# Editing a minibinder against a Sphingobacteriaceae thioesterase

The starting design was an 87-residue minibinder that lay against a thioesterase from Sphingobacteriaceae, holding it with a strand, a helix and the neighbouring loops. The structures here were all predicted, and every verdict on binding came from assessing those models rather than from measurement.

Target sequence: MEYIKKYTAKEEHINLQGNIDGLYVPYYLADCRQSFIHDVLKFDIEEEARNGIGMVLSKYNIDIFRTLKGGSKFSVSCTVSIDRNTPTLLYFKQAVTLRGKLTTRGLFSWTCRPTNGGRSFLPPSLSKQLDRLY

Starting binder: EYVTIDFTLPRPPGQLAAAANDLLEILAQAADGDYFSVEITFDPDPDPDDPDDPPPLSFRASFPGKYAPRVIRLLRRRFGVRVRLRR

Predicted starting complex, target first:
């Protein structure tokens, strides 16, 4: 399932050349991903951490094909999938598009662990939501 | 032509997000709006034989080769790493 949020590049995120600062591309990706996790996966990261379940990053890949100018209106997409061989590993695949052109692609691999330490697992609440999306 | 660099931080600095942001900033400044790619990998599961020694953070970047001297200089200044060009 593909989830999309629309954004306008904020002035405080613009460098001296009039382009969005590279620091803020991960910000928009993360904002969209956090909204997807909360709204689609029904997973409250802070509440689950209080209940002993930590959501942690295992891999981070970003491809920048072109920068965004200040004031640009762009879309960020987010989908999720489970690794077939390691079903505790989640892939969040994201794209930034401007006027139908791909400007950024991201792949973020995440897993859950007990906050007090231990091996990765897939919480049943996430497993249920992932089953519903497929 | 594109070149690839990779290196490892045996003791990753503080926050992973901060390191990734610094790296993205270096590449965005050096590439001046041109293509680049960044991959950061770490193992989220602790080593059962050495639970107190976290796995190293591996980093790979690809970008047009004409930017390599600036990227290498900025990475050395920011992270203290020695990097090799590949391809």
């Amino acid at each position: 399932m593909e989830y999309i949020k629309k954004y306008t590049a904020k002035e405080e995120h613009i460098n001296l050349q009039g382009n969005i600062d590279g620091l803020y591309v991960p910000y928009y990706l993360a904002d969209c991903r956090q909204s997807f996790i909360h709204d689609v996966l029904k997973f409250d990261i802070e509440e689950e951490a209080r209940n002993g379940i930590g959501m942690v990053l295992s891999k981070y890949n970003i491809d920048i094909f072109r920068t965004l100018k200040g004031g640009s209106k762009f879309s960020v997409s987010c989908t999720v999938s489970i690794d077939r061989n390691t079903p505790t590993l989640l892939y969040f695949k994201q794209a930034v598009t401007l006027r139908g052109k791909l400007t950024t692609r991201g792949l973020f691999s995440w897993t859950c662990r007990p906050t007090n330490g231990g091996r990765s697992f897939l919480p049943p609440s996430l497993s249920k939501q992932l089953d519903r999306l497929y | 032509e594109y070149v690839t660099i990779d290196f490892t931080l045996p003791r990753p600095p503080g926050q992973l997000a901060a390191a990734a942001n610094d790296l993205l900033e270096i590449l965005a400044q050096a590439a001046d709006g041109d293509y680049f790619s960044v991959e950061i990998t770490f193992d989220p599961d602790p080593d059962p034989d050495d639970p107190d020694d976290p796995p190293p953070l591996s980093f790979r970047a690809s970008f047009p080769g004409k930017y390599a001297p600036r990227v290498i200089r900025l990475l050395r200044r920011r992270f203290g790493v020695r990097v090799r060009l590949r391809r």

The binder's second strand paired with a target strand through backbone hydrogen bonds: binder Phe36, Val38, Ile40 and Phe42 met target Ile64, Ile62, Tyr60 and Ser58, respectively. In between, binder Ser37 hydrogen-bonded to target Asp63, and binder Glu39 formed a salt bridge with target Lys59.

On the binder's first helix, Ala20 rested against target Tyr60, Asn21 against Leu23, and Leu24 against Pro26 and Ile62. In the loops flanking the strand, binder Tyr35 packed on target Phe65, while Pro44 and Asp45 engaged target Arg113. This design served as the first running best.

## p.Ser37Lys and p.Glu39Pro

As long as p.Ser37Lys and p.Glu39Pro were both included, the binder was predicted to underperform the running best by a wide margin. The mutant could not be placed reliably on the target.

Both edits fell in the pairing strand. They removed the serine that bonded to target Asp63 and the glutamate that paired with target Lys59. Proline also lacks a backbone NH and fits poorly within a β-strand, making it a plausible culprit, but neither edit was tested alone. Both were dropped.

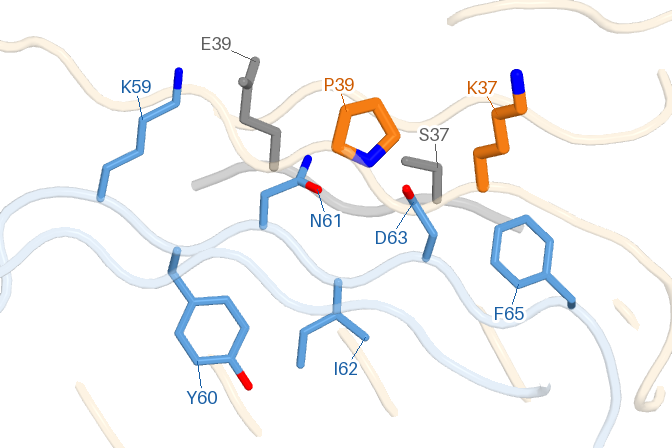
The p.Ser37Lys and p.Glu39Pro mutant is laid onto the earlier design's pose near target Lys59, Asn61 and Asp63, with old side chains gray, new ones orange and target residues blue. These views use one predicted model apiece and draw its polar contacts as dashes; a bond that most other predictions lack is treated as absent in the text.

## p.Ala28Tyr

What p.Ala28Tyr did to predicted binding, relative to the running best, was improve it. Ala28, on the binder's helix, had only grazed target Gly22. Tyrosine packed against that glycine and reached Val25, Ile64 and Thr67 as well.

Glycine leaves room beside a helix, and the ring probably covered surface that a methyl group could not reach. This mutant became the running best.

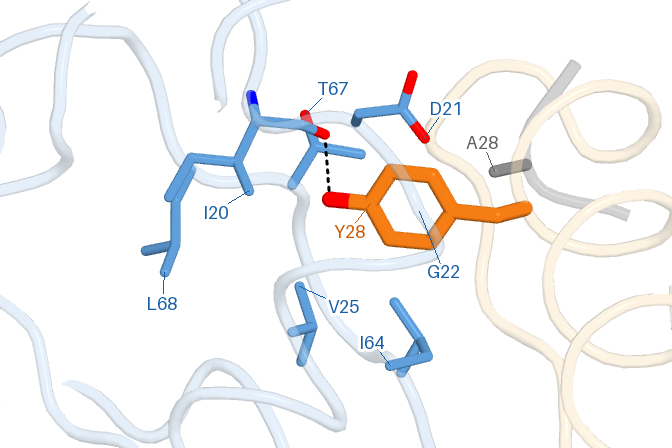
The p.Ala28Tyr edit is shown with target residues including Gly22, Val25, Ile64 and Thr67.

## p.Leu24Trp

The complex between the target and the p.Leu24Trp mutant was predicted to be tighter than that of the running best. One helical turn from Tyr28, binder Leu24 had by now been packing only on target Pro26. Tryptophan kept that contact and added Gly22, Val25, Ile62 and Ile64.

The broad indole appeared to bridge the nonpolar surfaces of the target's helix and strand. That evidently outweighed the loss of packing between binder Tyr28 and target Ile64, and between binder Pro44 and target Ser58. The edit was carried forward.

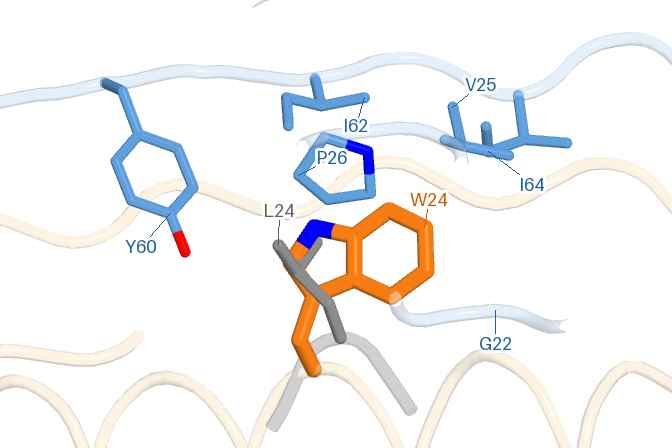
The p.Leu24Trp edit is shown among target Gly22, Val25, Pro26, Tyr60, Ile62 and Ile64.

## p.Phe36Arg

With p.Phe36Arg, the binder's modelled hold on the target loosened sharply, and no dependable binding arrangement emerged. Phe36, at the start of the pairing strand, had both packed on target Ile64 and hydrogen-bonded to its backbone.

Arginine could in principle make the same backbone bonds, so the likelier problem was putting a charge where a nonpolar ring had covered isoleucine. Phe36 stayed.

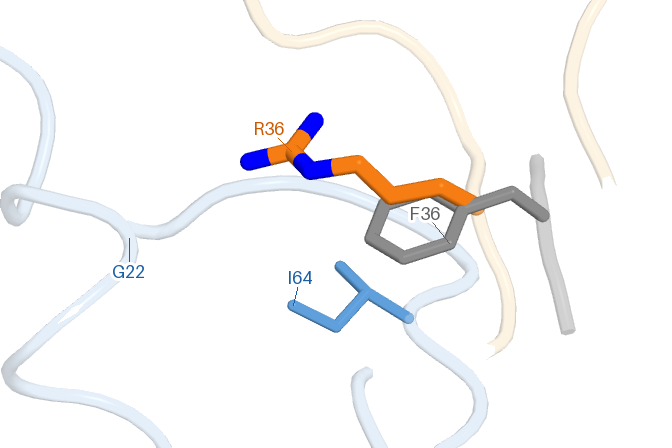
The p.Phe36Arg edit is shown with target Gly22 and Ile64.

## p.Ile40Val

As a result of p.Ile40Val, predicted affinity decreased. Valine preserved both of this binder strand residue's interactions with target Tyr60, the backbone pairing and the packing.

The contacts therefore did not explain the drop. Valine is one carbon smaller and may have filled the space against the ring less completely. The edit was not kept.

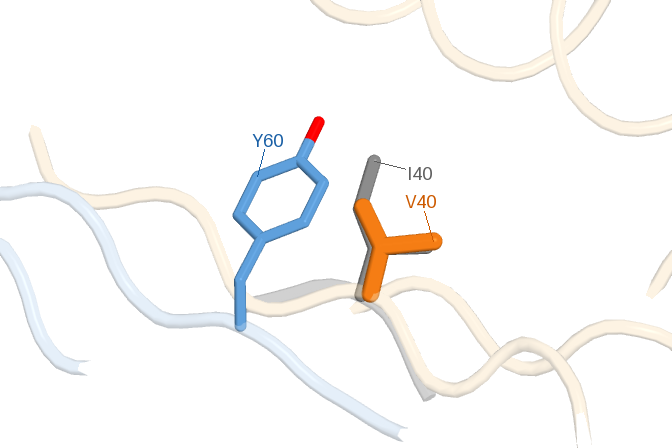
The p.Ile40Val edit is shown beside target Tyr60.

## p.Val38Leu and p.Ile40Tyr

The mutant carrying p.Val38Leu and p.Ile40Tyr was built from the running best, and was predicted to be much the weaker binder. Its position on the target was left uncertain.

Binder Val38 had made backbone bonds to target Asn61 and Ile62, and Ile40 to Tyr60. Both are β-branched residues that favor strands, and they point to the same face. Their larger replacements may have crowded that face or destabilized the strand, though the blame could not be divided. Neither was retained.

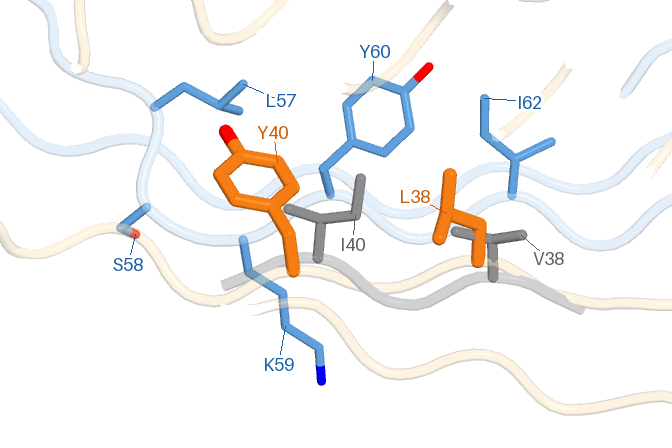
The p.Val38Leu and p.Ile40Tyr edits are shown along target Leu57, Ser58, Lys59, Tyr60 and Ile62.

## p.Phe36Tyr

As long as p.Phe36Tyr was present, the binder was expected to fall short of the running best. Tyrosine kept the backbone pairing and packing with target Ile64, but contacts shifted around it. Binder Tyr28 lost its hydrogen bond to the target Ile20 backbone and its packing on Gly22. Meanwhile, binder Trp24 gained a hydrogen bond to target Tyr60, Tyr35 touched Ile64, and Phe42 touched Lys59.

The added hydroxyl may have disturbed the seating of the helix. Together with the arginine result, this suggested that position 36 preferred a wholly nonpolar side chain. Phenylalanine remained.

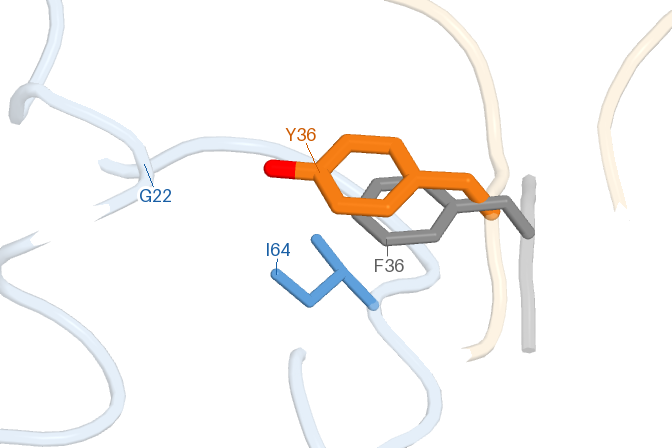
The p.Phe36Tyr edit is shown with target Gly22 and Ile64.

## p.Val38Arg

The predicted effect of p.Val38Arg was to reduce binding greatly relative to the running best. The model no longer settled on a credible complex.

Binder Val38 had sat in the middle of the strand pairing, opposite target Ile62. A long, charged side chain probably could not be accommodated there, consistent with the earlier double mutant that also enlarged this residue. The edit was discarded.

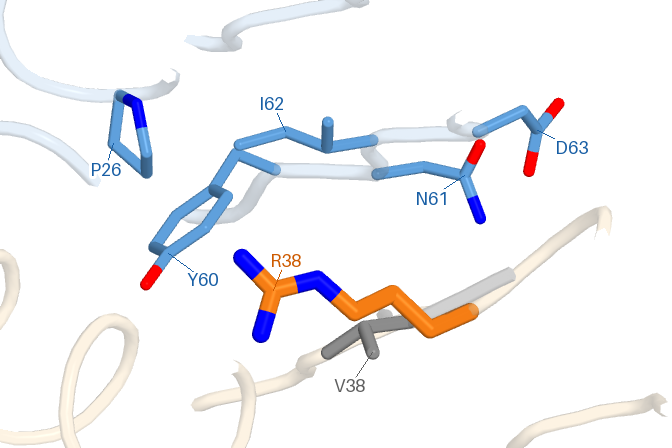
The p.Val38Arg edit is shown with target Pro26 and Tyr60 through Asp63.

## p.Pro44Leu

The p.Pro44Leu mutant was computed to form a tighter complex than the running best. In the loop after the binder's strand, Pro44 had been left with only a glancing contact to target Arg113. Leucine packed on Ser58 and Arg113, and its backbone hydrogen-bonded to Arg113.

Proline had made that bond in the starting design, so this was partly a recovery. Leucine's reach and freer backbone plausibly helped the loop settle against the arginine's aliphatic stem. This became the running best.

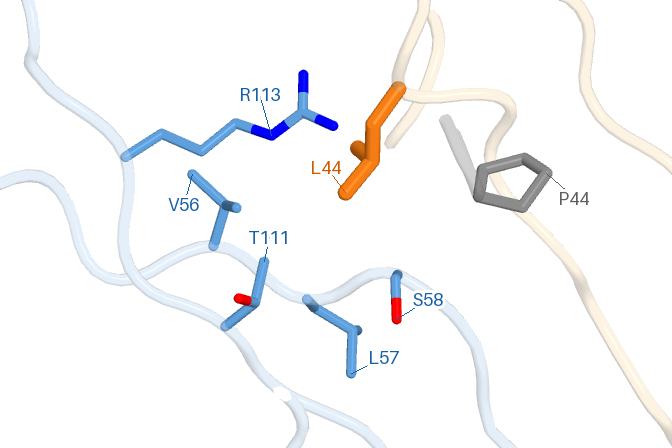
The p.Pro44Leu edit is shown near target Val56, Ser58 and Arg113, with the old binder laid onto the new pose.

## p.Ala20Ser and p.Asn21His

With p.Ala20Ser and p.Asn21His, the predicted grip on the target slackened. On the binder's helix, Ala20 had brushed target Tyr60, whereas serine found no consistent partner. Histidine packed on target Leu23, as asparagine had.

Binder Trp24 also lost a hydrogen bond to the target Gly22 backbone, so the pair may have nudged the helix out of place. Their separate effects were unknown, and both were dropped.

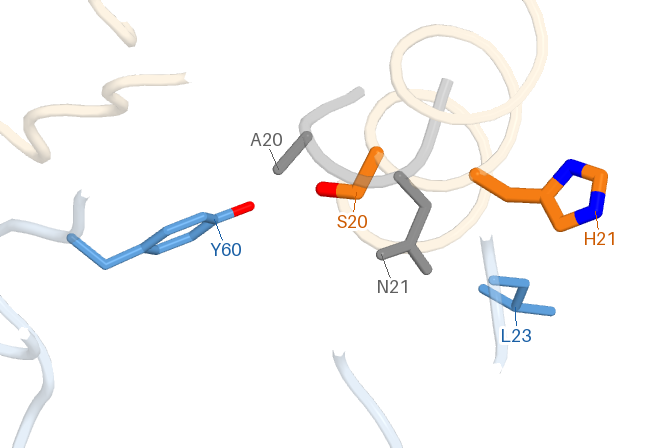
The p.Ala20Ser and p.Asn21His edits are shown with target Leu23 and Tyr60.

## p.Ile40Val on the Leu44 background

Following p.Ile40Val, computed affinity fell on this background too. Valine still paired with and packed on target Tyr60, and binder Tyr35 picked up a contact with target Asp63.

No lost contact accounted for the result, which again hinted at poorer filling by the smaller side chain. Ile40 stayed.

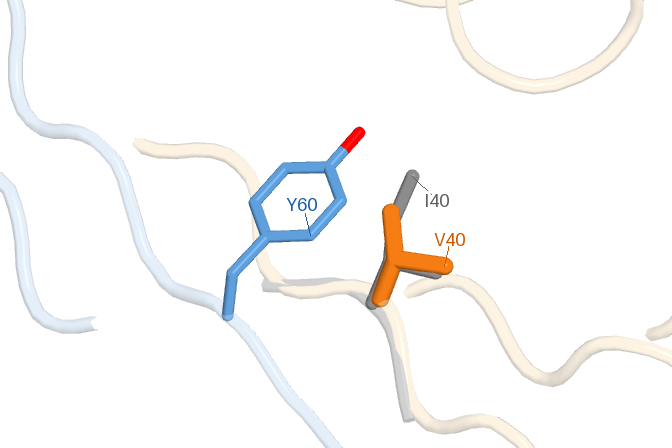
The p.Ile40Val edit is shown next to target Tyr60.

## p.Thr41Glu and p.Pro64Ala

Built from the running best, the mutant with p.Thr41Glu and p.Pro64Ala was the stronger predicted binder. On the pairing strand, Glu41 packed on target Lys59 just as threonine had. Binder position 64, in the third strand, had no persistent target contact as either proline or alanine.

The contacts offered no clear explanation. Glutamate may have complemented the lysine's charge, although it showed no salt bridge, or removing proline may have eased the binder's own fold. Neither edit could be credited alone, and both were carried forward.

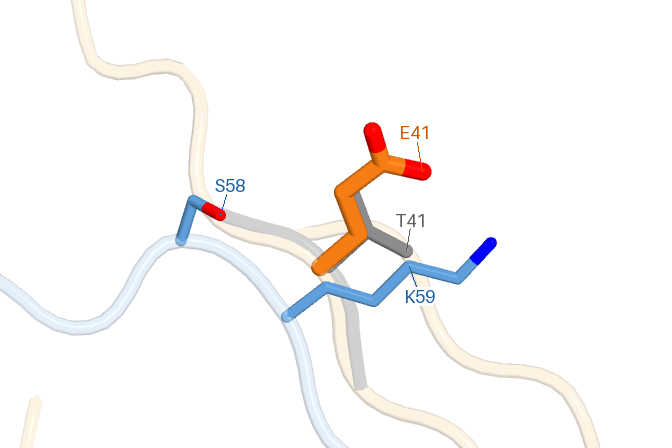
The p.Thr41Glu edit is shown with target Ser58 and Lys59.

## p.Phe36Arg on the Glu41 and Ala64 background

With p.Phe36Arg included, the binder was predicted to trail the running best by a long way, again without a trustworthy docked position. The edits accepted in the meantime had not made it tolerable to lose the binder's ring against target Ile64. Phe36 was retained.

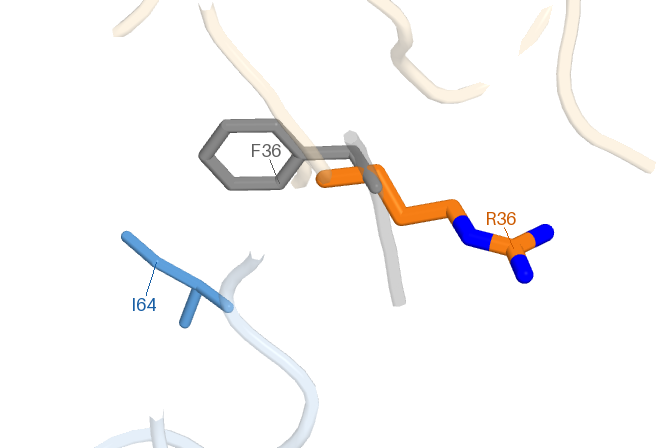
The p.Phe36Arg edit is shown beside target Ile64.

## p.Tyr35Leu

What p.Tyr35Leu did to modelled binding was reduce it severely. Binder Tyr35, just ahead of the strand, had packed on target Phe65. Leucine lost that contact and only skimmed Ile64.

The binder's helix contacts changed too. Trp24 lost target Val25, and Tyr28 lost its bond to the Ile20 backbone. In exchange, Ala20 and Asn21 engaged target Tyr60, and Glu25 was no longer close to the like-charged target Asp21. These apparently did not compensate, suggesting that the aromatic pair helped position the whole binder. The edit was rejected.

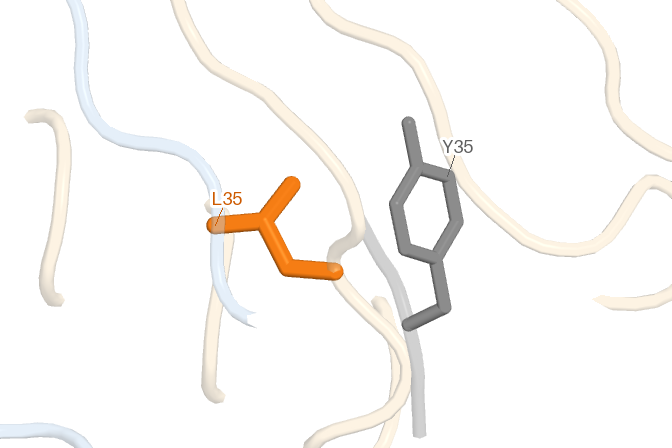
The p.Tyr35Leu edit is shown with the old binder laid onto the new pose and no target residue near enough to draw.

## p.Ile40Val on the Glu41 and Ala64 background

The complex with the p.Ile40Val mutant was once more predicted to be looser than that of the running best. The contacts with target Tyr60 survived, but binder Trp24 and Tyr28 both lost their packing on target Val25.

The earlier valine mutants had not shown those losses, so a less snug fit at position 40 remained the simplest shared inference. Isoleucine was kept.

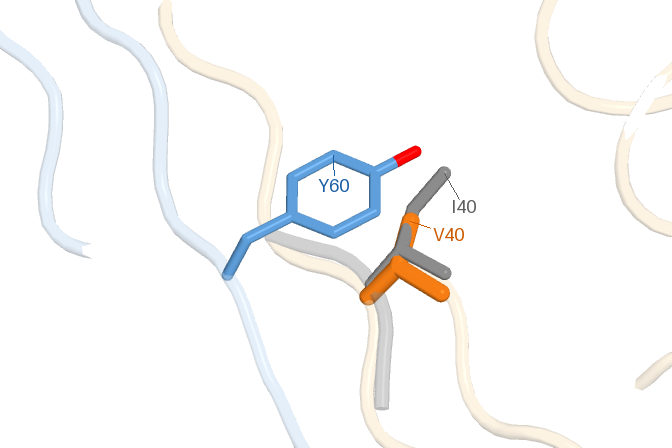
The p.Ile40Val edit is shown against target Tyr60.

## p.Glu41Trp

With p.Glu41Trp, the binder's expected hold weakened. Tryptophan packed on target Lys59 as glutamate had, and binder Glu39 gained a contact with target Asn61.

The contacts did not reveal the cause. Losing a negative charge near the lysine may have mattered, and the extra bulk found no additional partner. Glu41 stayed.

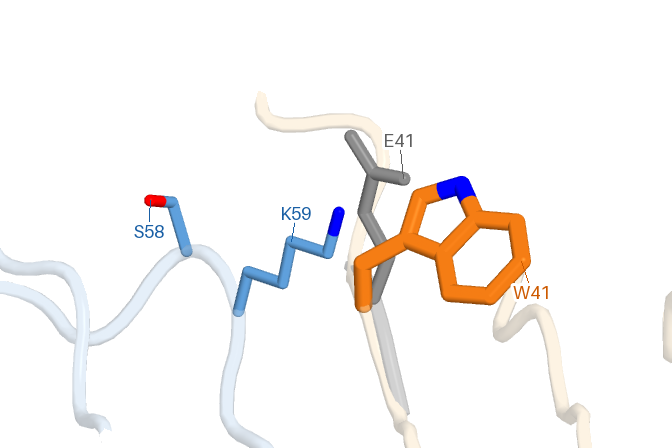
The p.Glu41Trp edit is shown with target Ser58 and Lys59.

## The final design and what the target wants

The best design overall carried p.Leu24Trp, p.Ala28Tyr, p.Thr41Glu, p.Pro44Leu and p.Pro64Ala. It was predicted to bind far better than the start, with a confidently modelled interface.

Final binder: EYVTIDFTLPRPPGQLAAAANDLWEILYQAADGDYFSVEIEFDLDPDPDDPDDPPPLSFRASFAGKYAPRVIRLLRRRFGVRVRLRR

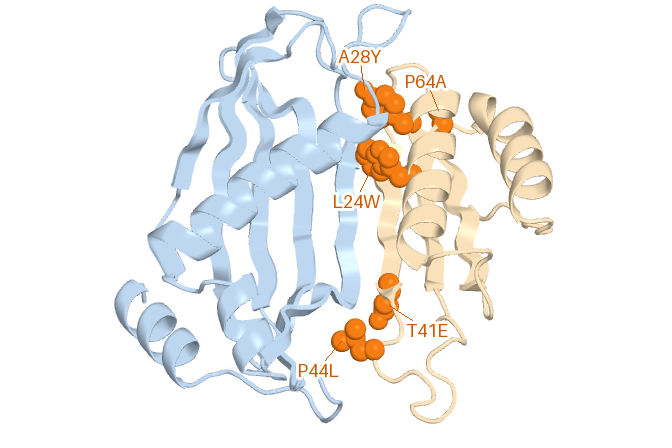
The whole final complex is shown with the target pale blue, the binder pale orange and side chains that differ from the start as orange spheres.

The predictions favored an intact binder strand paired with target Ser58 through Ile64, using nonpolar Phe36, compact Val38 and Ile40 rather than valine. Phe42 completed the pairing but was never varied. On the strand's other face, they favored polar residues: Ser37 toward target Asn61 and Asp63, and Glu39 and Glu41 toward Lys59. Those three choices were less well isolated, and Glu41 arrived together with Ala64.

Around the strand, the models favored large aromatics at binder positions 24 and 28, covering the target surface around Gly22 and Val25. They also favored Tyr35 against target Phe65, and Leu44 against target Arg113, beside the Asp45 salt bridge.

They disfavored charge at binder positions 36 and 38, a hydroxyl on the position 36 ring, leucine at 35 and tryptophan at 41. With less certainty, since the edits came in pairs, they argued against proline within the pairing strand, enlarging positions 38 and 40 together, and combining Ser20 with His21.